# Side-chain edits in a minibinder against a DNA methyltransferase-related protein

The target was a Propionibacteriales protein containing a methylated-DNA-[protein]-cysteine S-methyltransferase DNA binding domain.

Target sequence: MDEANEPGDLPERVRRAVRRVPPGTVVTYGDIAELVDTGPRQVGRIMATDAADTPWWRVVNASGRLPAGLLDEARKHWLDEQTISDPAASRVDLSAKRATWLLDPPSGGD

Starting design, an 80-residue minibinder: SNYVLTDEEVEAILAEVAAKAKEKLLAQGFTEEEAEYIVNRAFFAYYAYAEEAGDLTEEELREVLEEMVEEVLKKYLARQ

In silico complex, binder last:
Amino acid sequence: MDEANEPGDLPERVRRAVRRVPPGTVVTYGDIAELVDTGPRQVGRIMATDAADTPWWRVVNASGRLPAGLLDEARKHWLDEQTISDPAASRVDLSAKRATWLLDPPSGGD
Amino acid sequence: SNYVLTDEEVEAILAEVAAKAKEKLLAQGFTEEEAEYIVNRAFFAYYAYAEEAGDLTEEELREVLEEMVEEVLKKYLARQ
Repeated sequence: MDEANEPGDLPERVRRAVRRVPPGTVVTYGDIAELVDTGPRQVGRIMATDAADTPWWRVVNASGRLPAGLLDEARKHWLDEQTISDPAASRVDLSAKRATWLLDPPSGGD
Repeated sequence: SNYVLTDEEVEAILAEVAAKAKEKLLAQGFTEEEAEYIVNRAFFAYYAYAEEAGDLTEEELREVLEEMVEEVLKKYLARQ
């Protein structure tokens, strides 16, 4: 096994994973963590410190929420991407908008 | 007794910690916009931590948030 992807690369792997989330969809911290083989807590720390240049509004908690102070900015993106239809939404409906195909192995391309 | 925080209690603690952190940053010379950015980014760690760890005590919540404000601040300054 190649050791080139050891923990020193983790922030970049998280940023790449977040950039793969399609407009109009969202994922949870756990979804990203599973994809990059880490824990949700580490994903959250990286989202806080090293992911401002990513579509961070597409990463939400299990209730479809993100920090309240970011909600006004997130809604602009969510409306633009049709992730929500109600301009006053406080969360995203994960059952409708979760990009679960990111969690499937490549063999599940259909 | 039971120390599990309700969603409303968590939000109240987050608002209190945010207000205190913003006051400290403003006192250090950051603008209101900068202080809000730093504090709001730090709160990503709480949402992710709660998803993995489940229930946090009030003390644990405050400690996580304070640490993350410091980490986000360091990254913000490194970009200046």

The site centred on the target helix running from P40 to D50. Nearby, the target offered hydrophobic surface at Y29, W56, P67 and L70. The binder laid its second helix across this region, while its third helix met target R45, A48, T49 and D50.

Nothing here was measured: the structures were predicted, and every effect on binding was a computational judgement of the modelled interface. Each mutant was made from, and compared with, the best design so far, called the baseline. Edits always refer to binder residues.

## 1. V72->L

Binder V72, in helix 3, rested against target A48. Leucine kept the position hydrophobic and added a carbon.

The mutant ranked lower than the starting design, and its placement on the target was uncertain. The longer side chain may have been too bulky for the gap between the helices.

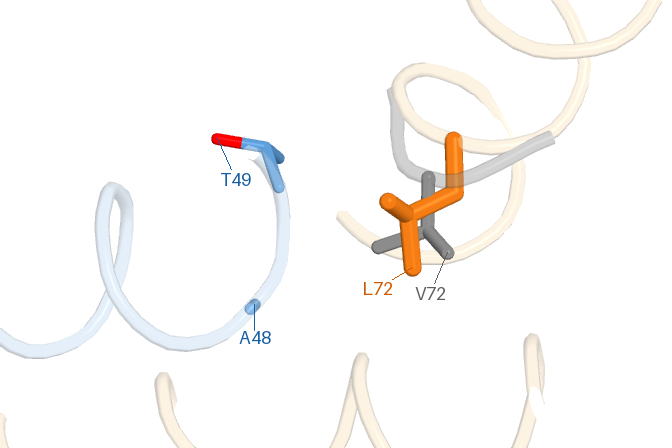
V72->L near target A48 and T49, with the old side chain in gray, the new one in orange and target residues in blue. These views use one predicted model apiece and draw its polar contacts as dashes; the description keeps to bonds found in a majority of the models.

## 2. F44->A

This edit removed an aromatic ring from helix 2. Binder F44 lay among target Y29, M47, A48, W56, P67 and L70.

Alanine ranked lower, with no reliable model of the complex. A methyl group probably left much of that hydrophobic patch uncovered.

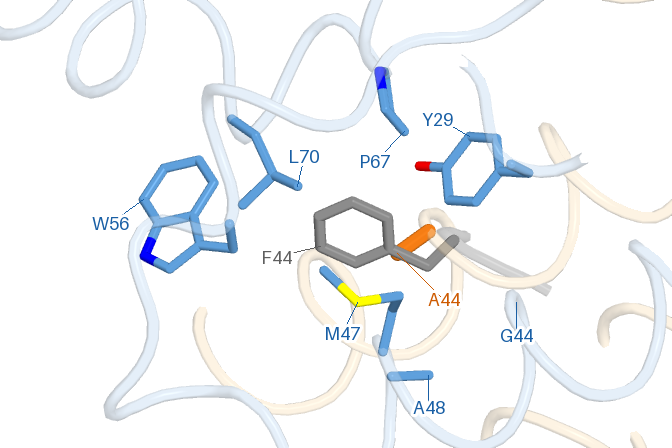
F44->A among target Y29, M47, A48, W56, P67 and L70.

## 3. V72->A

Here binder V72, the partner of target A48, was shortened to alanine.

This mutant also ranked below the baseline and could not be placed with confidence. Since both a larger and a smaller side chain had fared worse, valine seemed to match the available space.

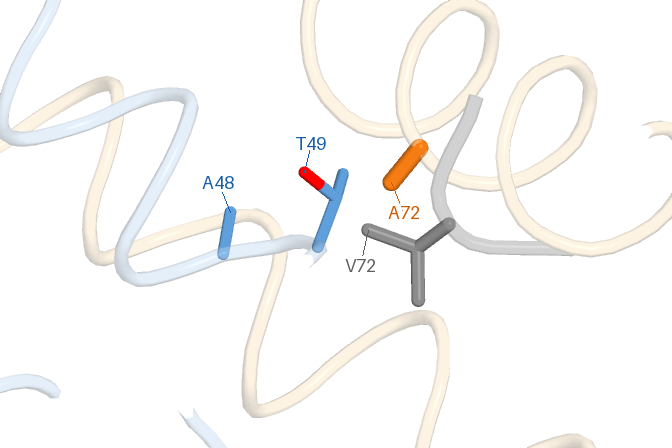
V72->A beside target A48 and T49.

## 4. R41->I and K75->T

Two positively charged residues were replaced together. Binder R41, in helix 2, hydrogen-bonded to the backbone of target M47 and touched target A48 and A52. Binder K75, in helix 3, lay against target T49 and formed a salt bridge with target D50.

The pair ranked lower, and no dependable arrangement emerged. Isoleucine cannot make the side-chain hydrogen bond, nor threonine the salt bridge, so either loss could have been responsible.

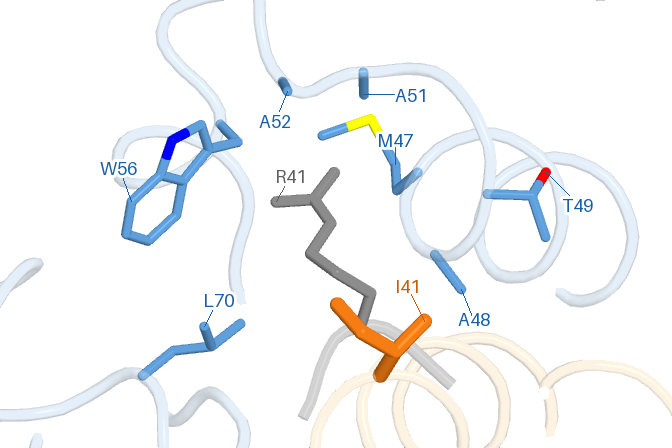
R41->I with target M47, A48, A52, W56 and L70.

## 5. V72->D and R79->A

Both edits fell in helix 3, where binder V72 contacted target A48 and binder R79 donated a hydrogen bond to the backbone of target T49.

The ranking dropped, and the bound geometry was left in doubt. Burying a carboxylate against a methyl group is usually costly, although that effect could not be separated from removal of the arginine.

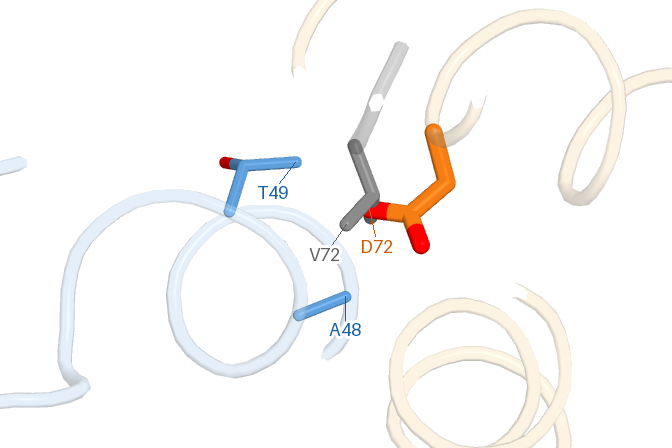
V72->D next to target A48 and T49.

## 6. F44->V and E52->Y

Binder F44 covered the hydrophobic patch around target Y29 and W56. Farther along helix 2, binder E52 touched target P40 and hydrogen-bonded to the backbone of target R41.

This mutant ranked about level with the baseline and was not kept. Valine still reached target Y29, M47 and P67, but no longer A48, W56 or L70. Tyrosine lay against target G30 and P40 and hydrogen-bonded to the G30 backbone. Elsewhere, binder R79 lost its bond to target T49. The tyrosine may have offset the reduced packing, or valine may simply have preserved enough of it where alanine had not.

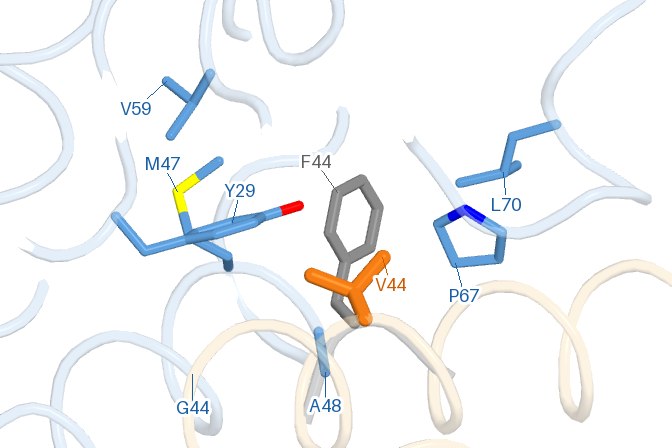
F44->V with target Y29, M47, A48, P67 and L70.

## 7. A45->D and M68->Q

Binder A45, in helix 2, only grazed target G44, R45 and A48. Binder M68, in helix 3, leaned on target R45. Both replacements were more polar.

Together they ranked lower, without a trustworthy model of the complex. Aspartate can pair with arginine, but there may have been too little room for it so near the target helix. Loss of the methionine's packing could also have contributed.

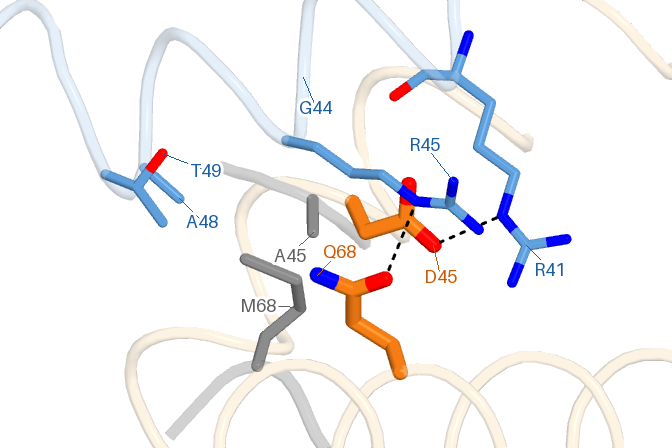
A45->D and M68->Q around target G44, R45 and A48.

## 8. Y49->H

The ring of binder Y49, in helix 2, lay against target R41. Histidine supplied a smaller ring.

The ranking was essentially unchanged, and the starting design remained the baseline. Histidine made only glancing contact with target R41, suggesting that the tyrosine's fuller packing had contributed little.

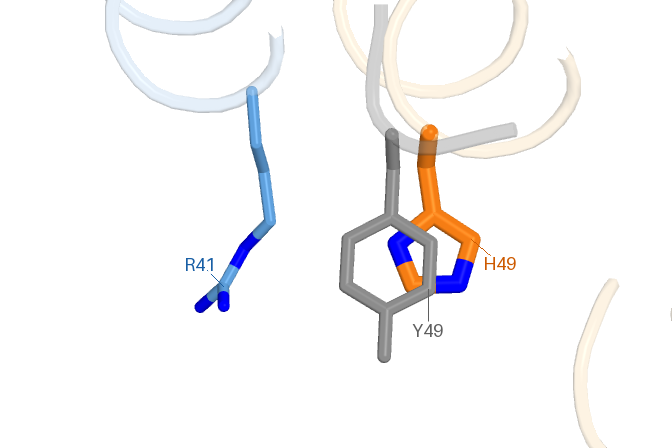
Y49->H beside target R41.

## 9. A48->G

Binder A48, in helix 2, pointed its methyl group at target Y29 and G44. Glycine removed that group.

The mutant ranked far higher and became the baseline. Binder G48 made a backbone-to-backbone hydrogen bond with target R41, and binder E51 gained contact with target P40. Glycine usually costs some helix stability, but here it probably let the two backbones approach more closely. The methyl group had apparently acted as a spacer.

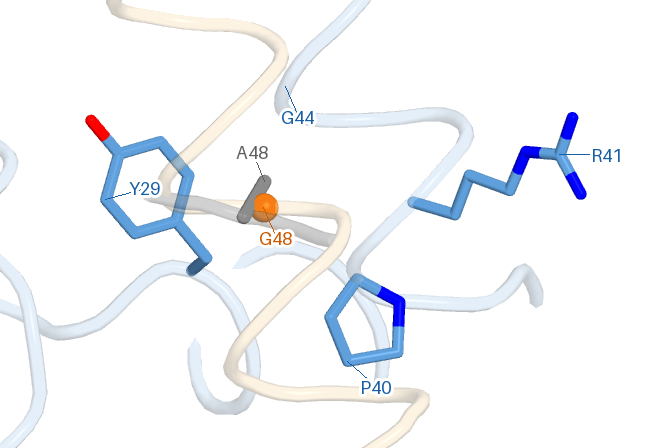
A48->G with target Y29, P40, R41 and G44.

## 10. G48->L

Leucine replaced the new binder G48, whose backbone was bonded to that of target R41.

It ranked far lower, and the prediction gave no convincing placement. The preference for glycine over both alanine and leucine pointed to a position with almost no room for a side chain. Glycine stayed.

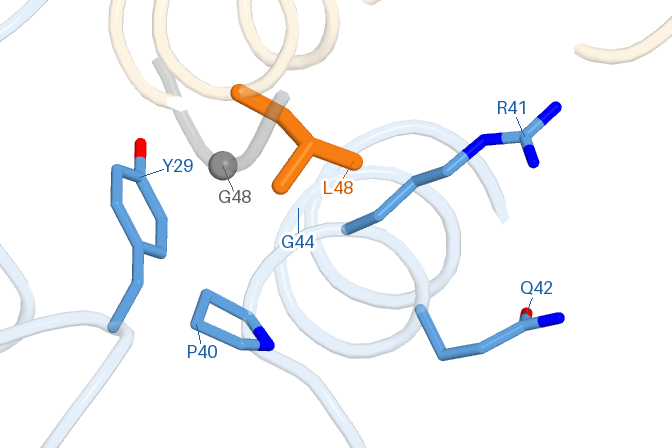
G48->L with target Y29, P40, R41, Q42 and G44.

## 11. T6->D and R41->W

Binder T6 sat in a loop with no consistent target contact. Binder R41 touched target A48 and A52 and hydrogen-bonded to the backbone of target M47.

The result was roughly a tie, so neither edit was carried forward. Aspartate likewise found no steady partner. Tryptophan gave up the hydrogen bond and spread over target A51, A52, W56 and L70. Its hydrophobic contact may have about repaid the lost polar one.

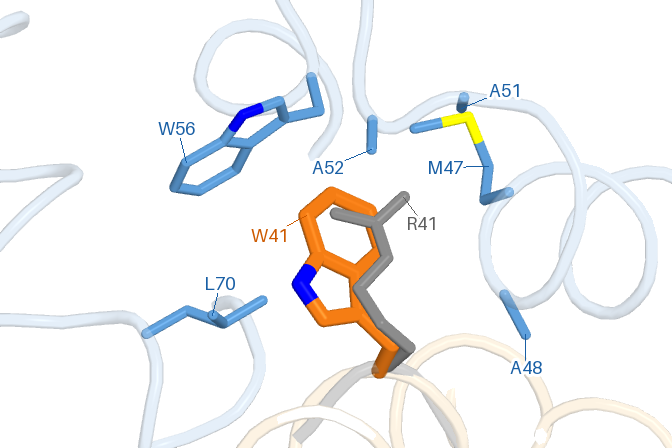
R41->W among target M47, A48, A51, A52, W56 and L70.

## 12. D7->N

Binder D7, in helix 1, brushed target S63 and R65. Asparagine kept its shape but removed its charge.

The mutant ranked about the same, leaving the baseline in place. Asparagine had no persistent contact with the target, so this marginal interaction seemed to matter little in that design.

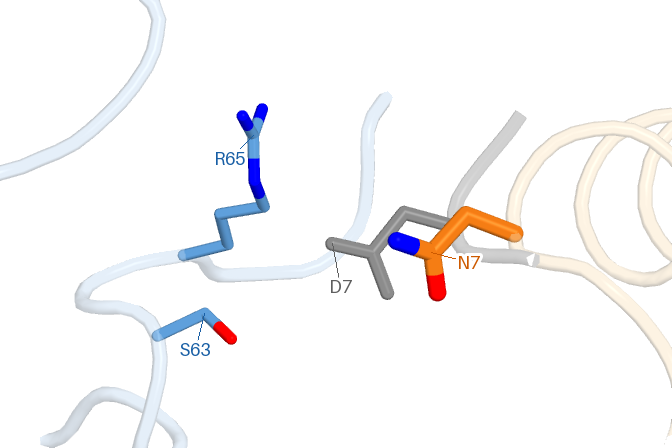
D7->N near target S63 and R65.

## 13. R41->F and A45->G

These edits lay one turn apart on helix 2. Binder R41 had its hydrogen bond to the backbone of target M47 and its contacts with target A48 and A52. Binder A45 lightly touched target G44, R45 and A48.

The double mutant ranked far higher, and both edits entered the baseline. Phenylalanine settled against target A48, A52, W56 and L70, while binder G45 formed a backbone-to-backbone hydrogen bond with target G44. Plausibly, the ring extended the hydrophobic cover provided by binder F44, and the glycine lengthened the close approach between the helices. Neither edit was tested alone, so their shares of the gain remained unknown.

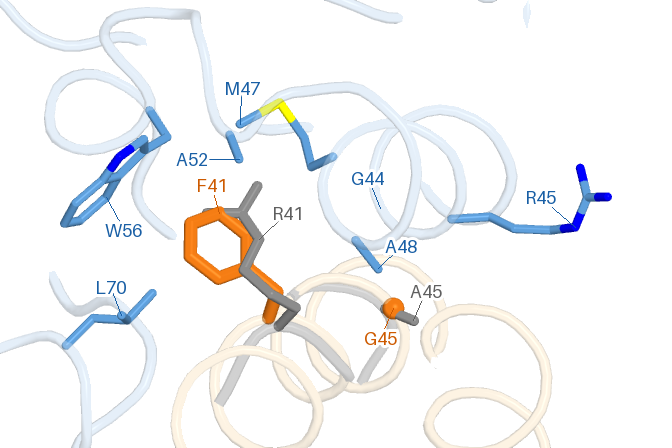
R41->F and A45->G with target G44, A48, A52, W56 and L70.

## 14. E51->F

In this baseline, binder E51 in helix 2 lay against target Y29 and P40 and accepted a hydrogen bond from the backbone of target G30.

Phenylalanine ranked far lower and was discarded. Its ring touched a broad surface, comprising target T28, Y29, G30, P40, N61 and A62, but could not accept that hydrogen bond. Target R41 also lost its backbone bond with binder G48 and its packing with binder E52. The ring likely disturbed the close fit of the helices while removing a useful polar anchor.

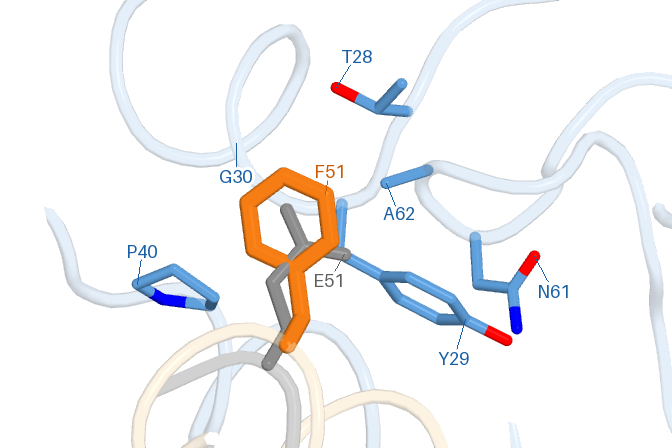
E51->F among target T28, Y29, G30, P40, N61 and A62.

## 15. F43->I

Binder F43, in helix 2, rested on P67 in a target loop. The edit exchanged its ring for a smaller, branched side chain.

Isoleucine ranked higher and was adopted into the baseline. It kept the contact with target P67, and binder E11 in helix 1 now reached target R65. The smaller residue may have let the binder sit closer to this loop, though the contacts offered only a partial explanation.

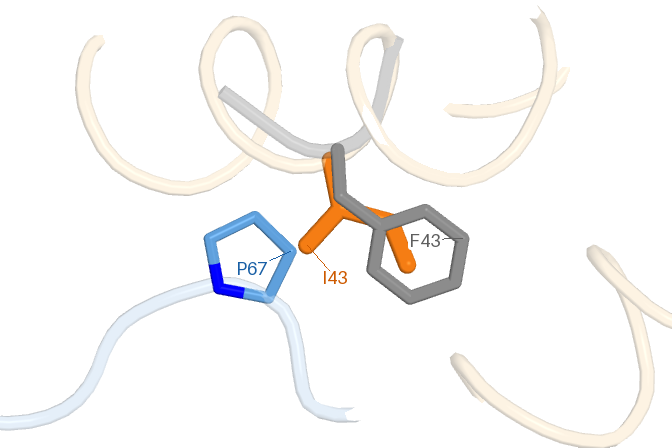
F43->I beside target P67.

## 16. N40->D and E51->V

Both positions belonged to helix 2. Binder N40 contacted target G69 and L70, while binder E51 touched target Y29 and P40 and bonded to the backbone of target G30.

This mutant ranked far below the baseline. Aspartate retained the asparagine's partners, but valine merely skimmed target N61. Binder F44 gained a backbone hydrogen bond to target Y29, yet binder E11, E52 and E71 lost their packing against target R65, R41 and R45, respectively. Removal of the glutamate was a plausible cause, given mutant 14, but the new charge at binder position 40 could not be excluded.

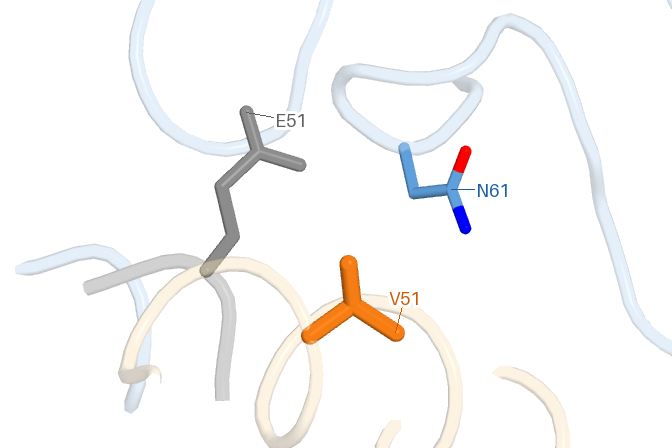
E51->V near target N61, with the old binder laid onto the new pose.

## 17. Y37->Q

Binder Y37, in helix 2, lay against target A52. Glutamine replaced the ring with a flexible polar chain.

The ranking hardly moved, and tyrosine was retained. Glutamine scarcely reached target A52, which suggested that this peripheral contact was dispensable.

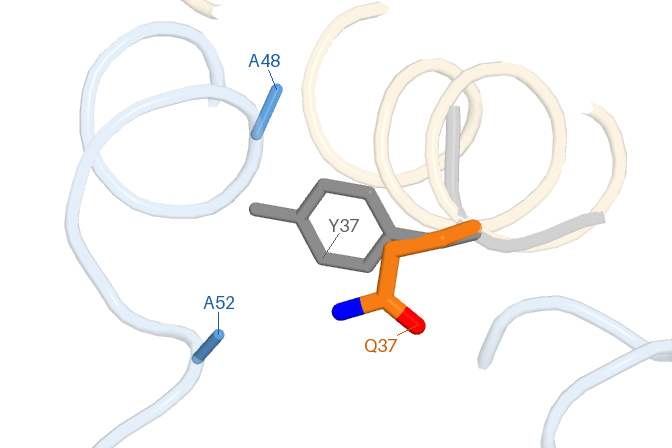
Y37->Q near target A48 and A52.

## The best design and what the target wanted

The best design was mutant 15, which carried R41->F, F43->I, A45->G and A48->G. It ranked far higher than the start, and its interface was predicted with confidence.

Final sequence: SNYVLTDEEVEAILAEVAAKAKEKLLAQGFTEEEAEYIVNFAIFGYYGYAEEAGDLTEEELREVLEEMVEEVLKKYLARQ

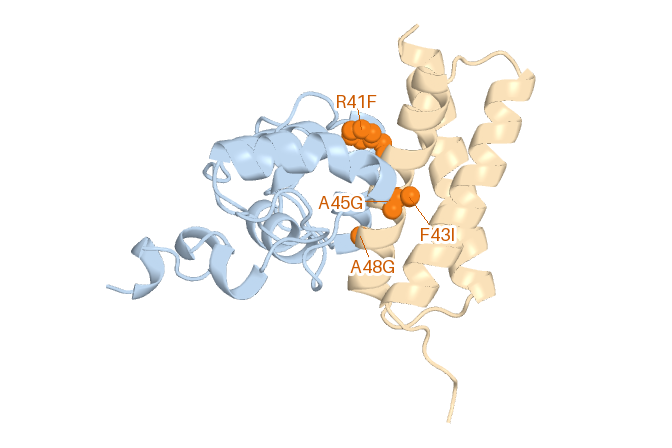
The whole final complex, with the target in pale blue, the binder in pale orange and the side chains that differ from the start as orange spheres.

The predictions favored a binder whose second helix lay very close to the backbone of target R41 and G44. Glycine at binder position 48 was the clearest preference. Glycine at binder position 45 fitted the same pattern, although its benefit was seen only together with phenylalanine at 41.

Beside that close approach, the predictions favored hydrophobic cover, with binder F41 and F44 over the patch around target W56 and L70, and isoleucine in preference to phenylalanine at binder position 43, against target P67. They also favored glutamate at binder position 51, bonded to the backbone of target G30, and valine at binder position 72, against target A48. Binder Y47 kept its packing on target Y29 and P67, and binder E71 and K75 kept salt bridges to target R45 and D50, but none of these was tested alone. Binder positions 7, 37 and 49 tolerated the edits tried.

For predicted binding, the changes to avoid were adding a side chain at binder position 48, cutting binder F44 to alanine, resizing binder V72, and exchanging binder E51 for a hydrophobic residue. Aspartate at binder position 40, 45 or 72 appeared only in lower-ranking double mutants, so it remained suspect without being singled out as the cause.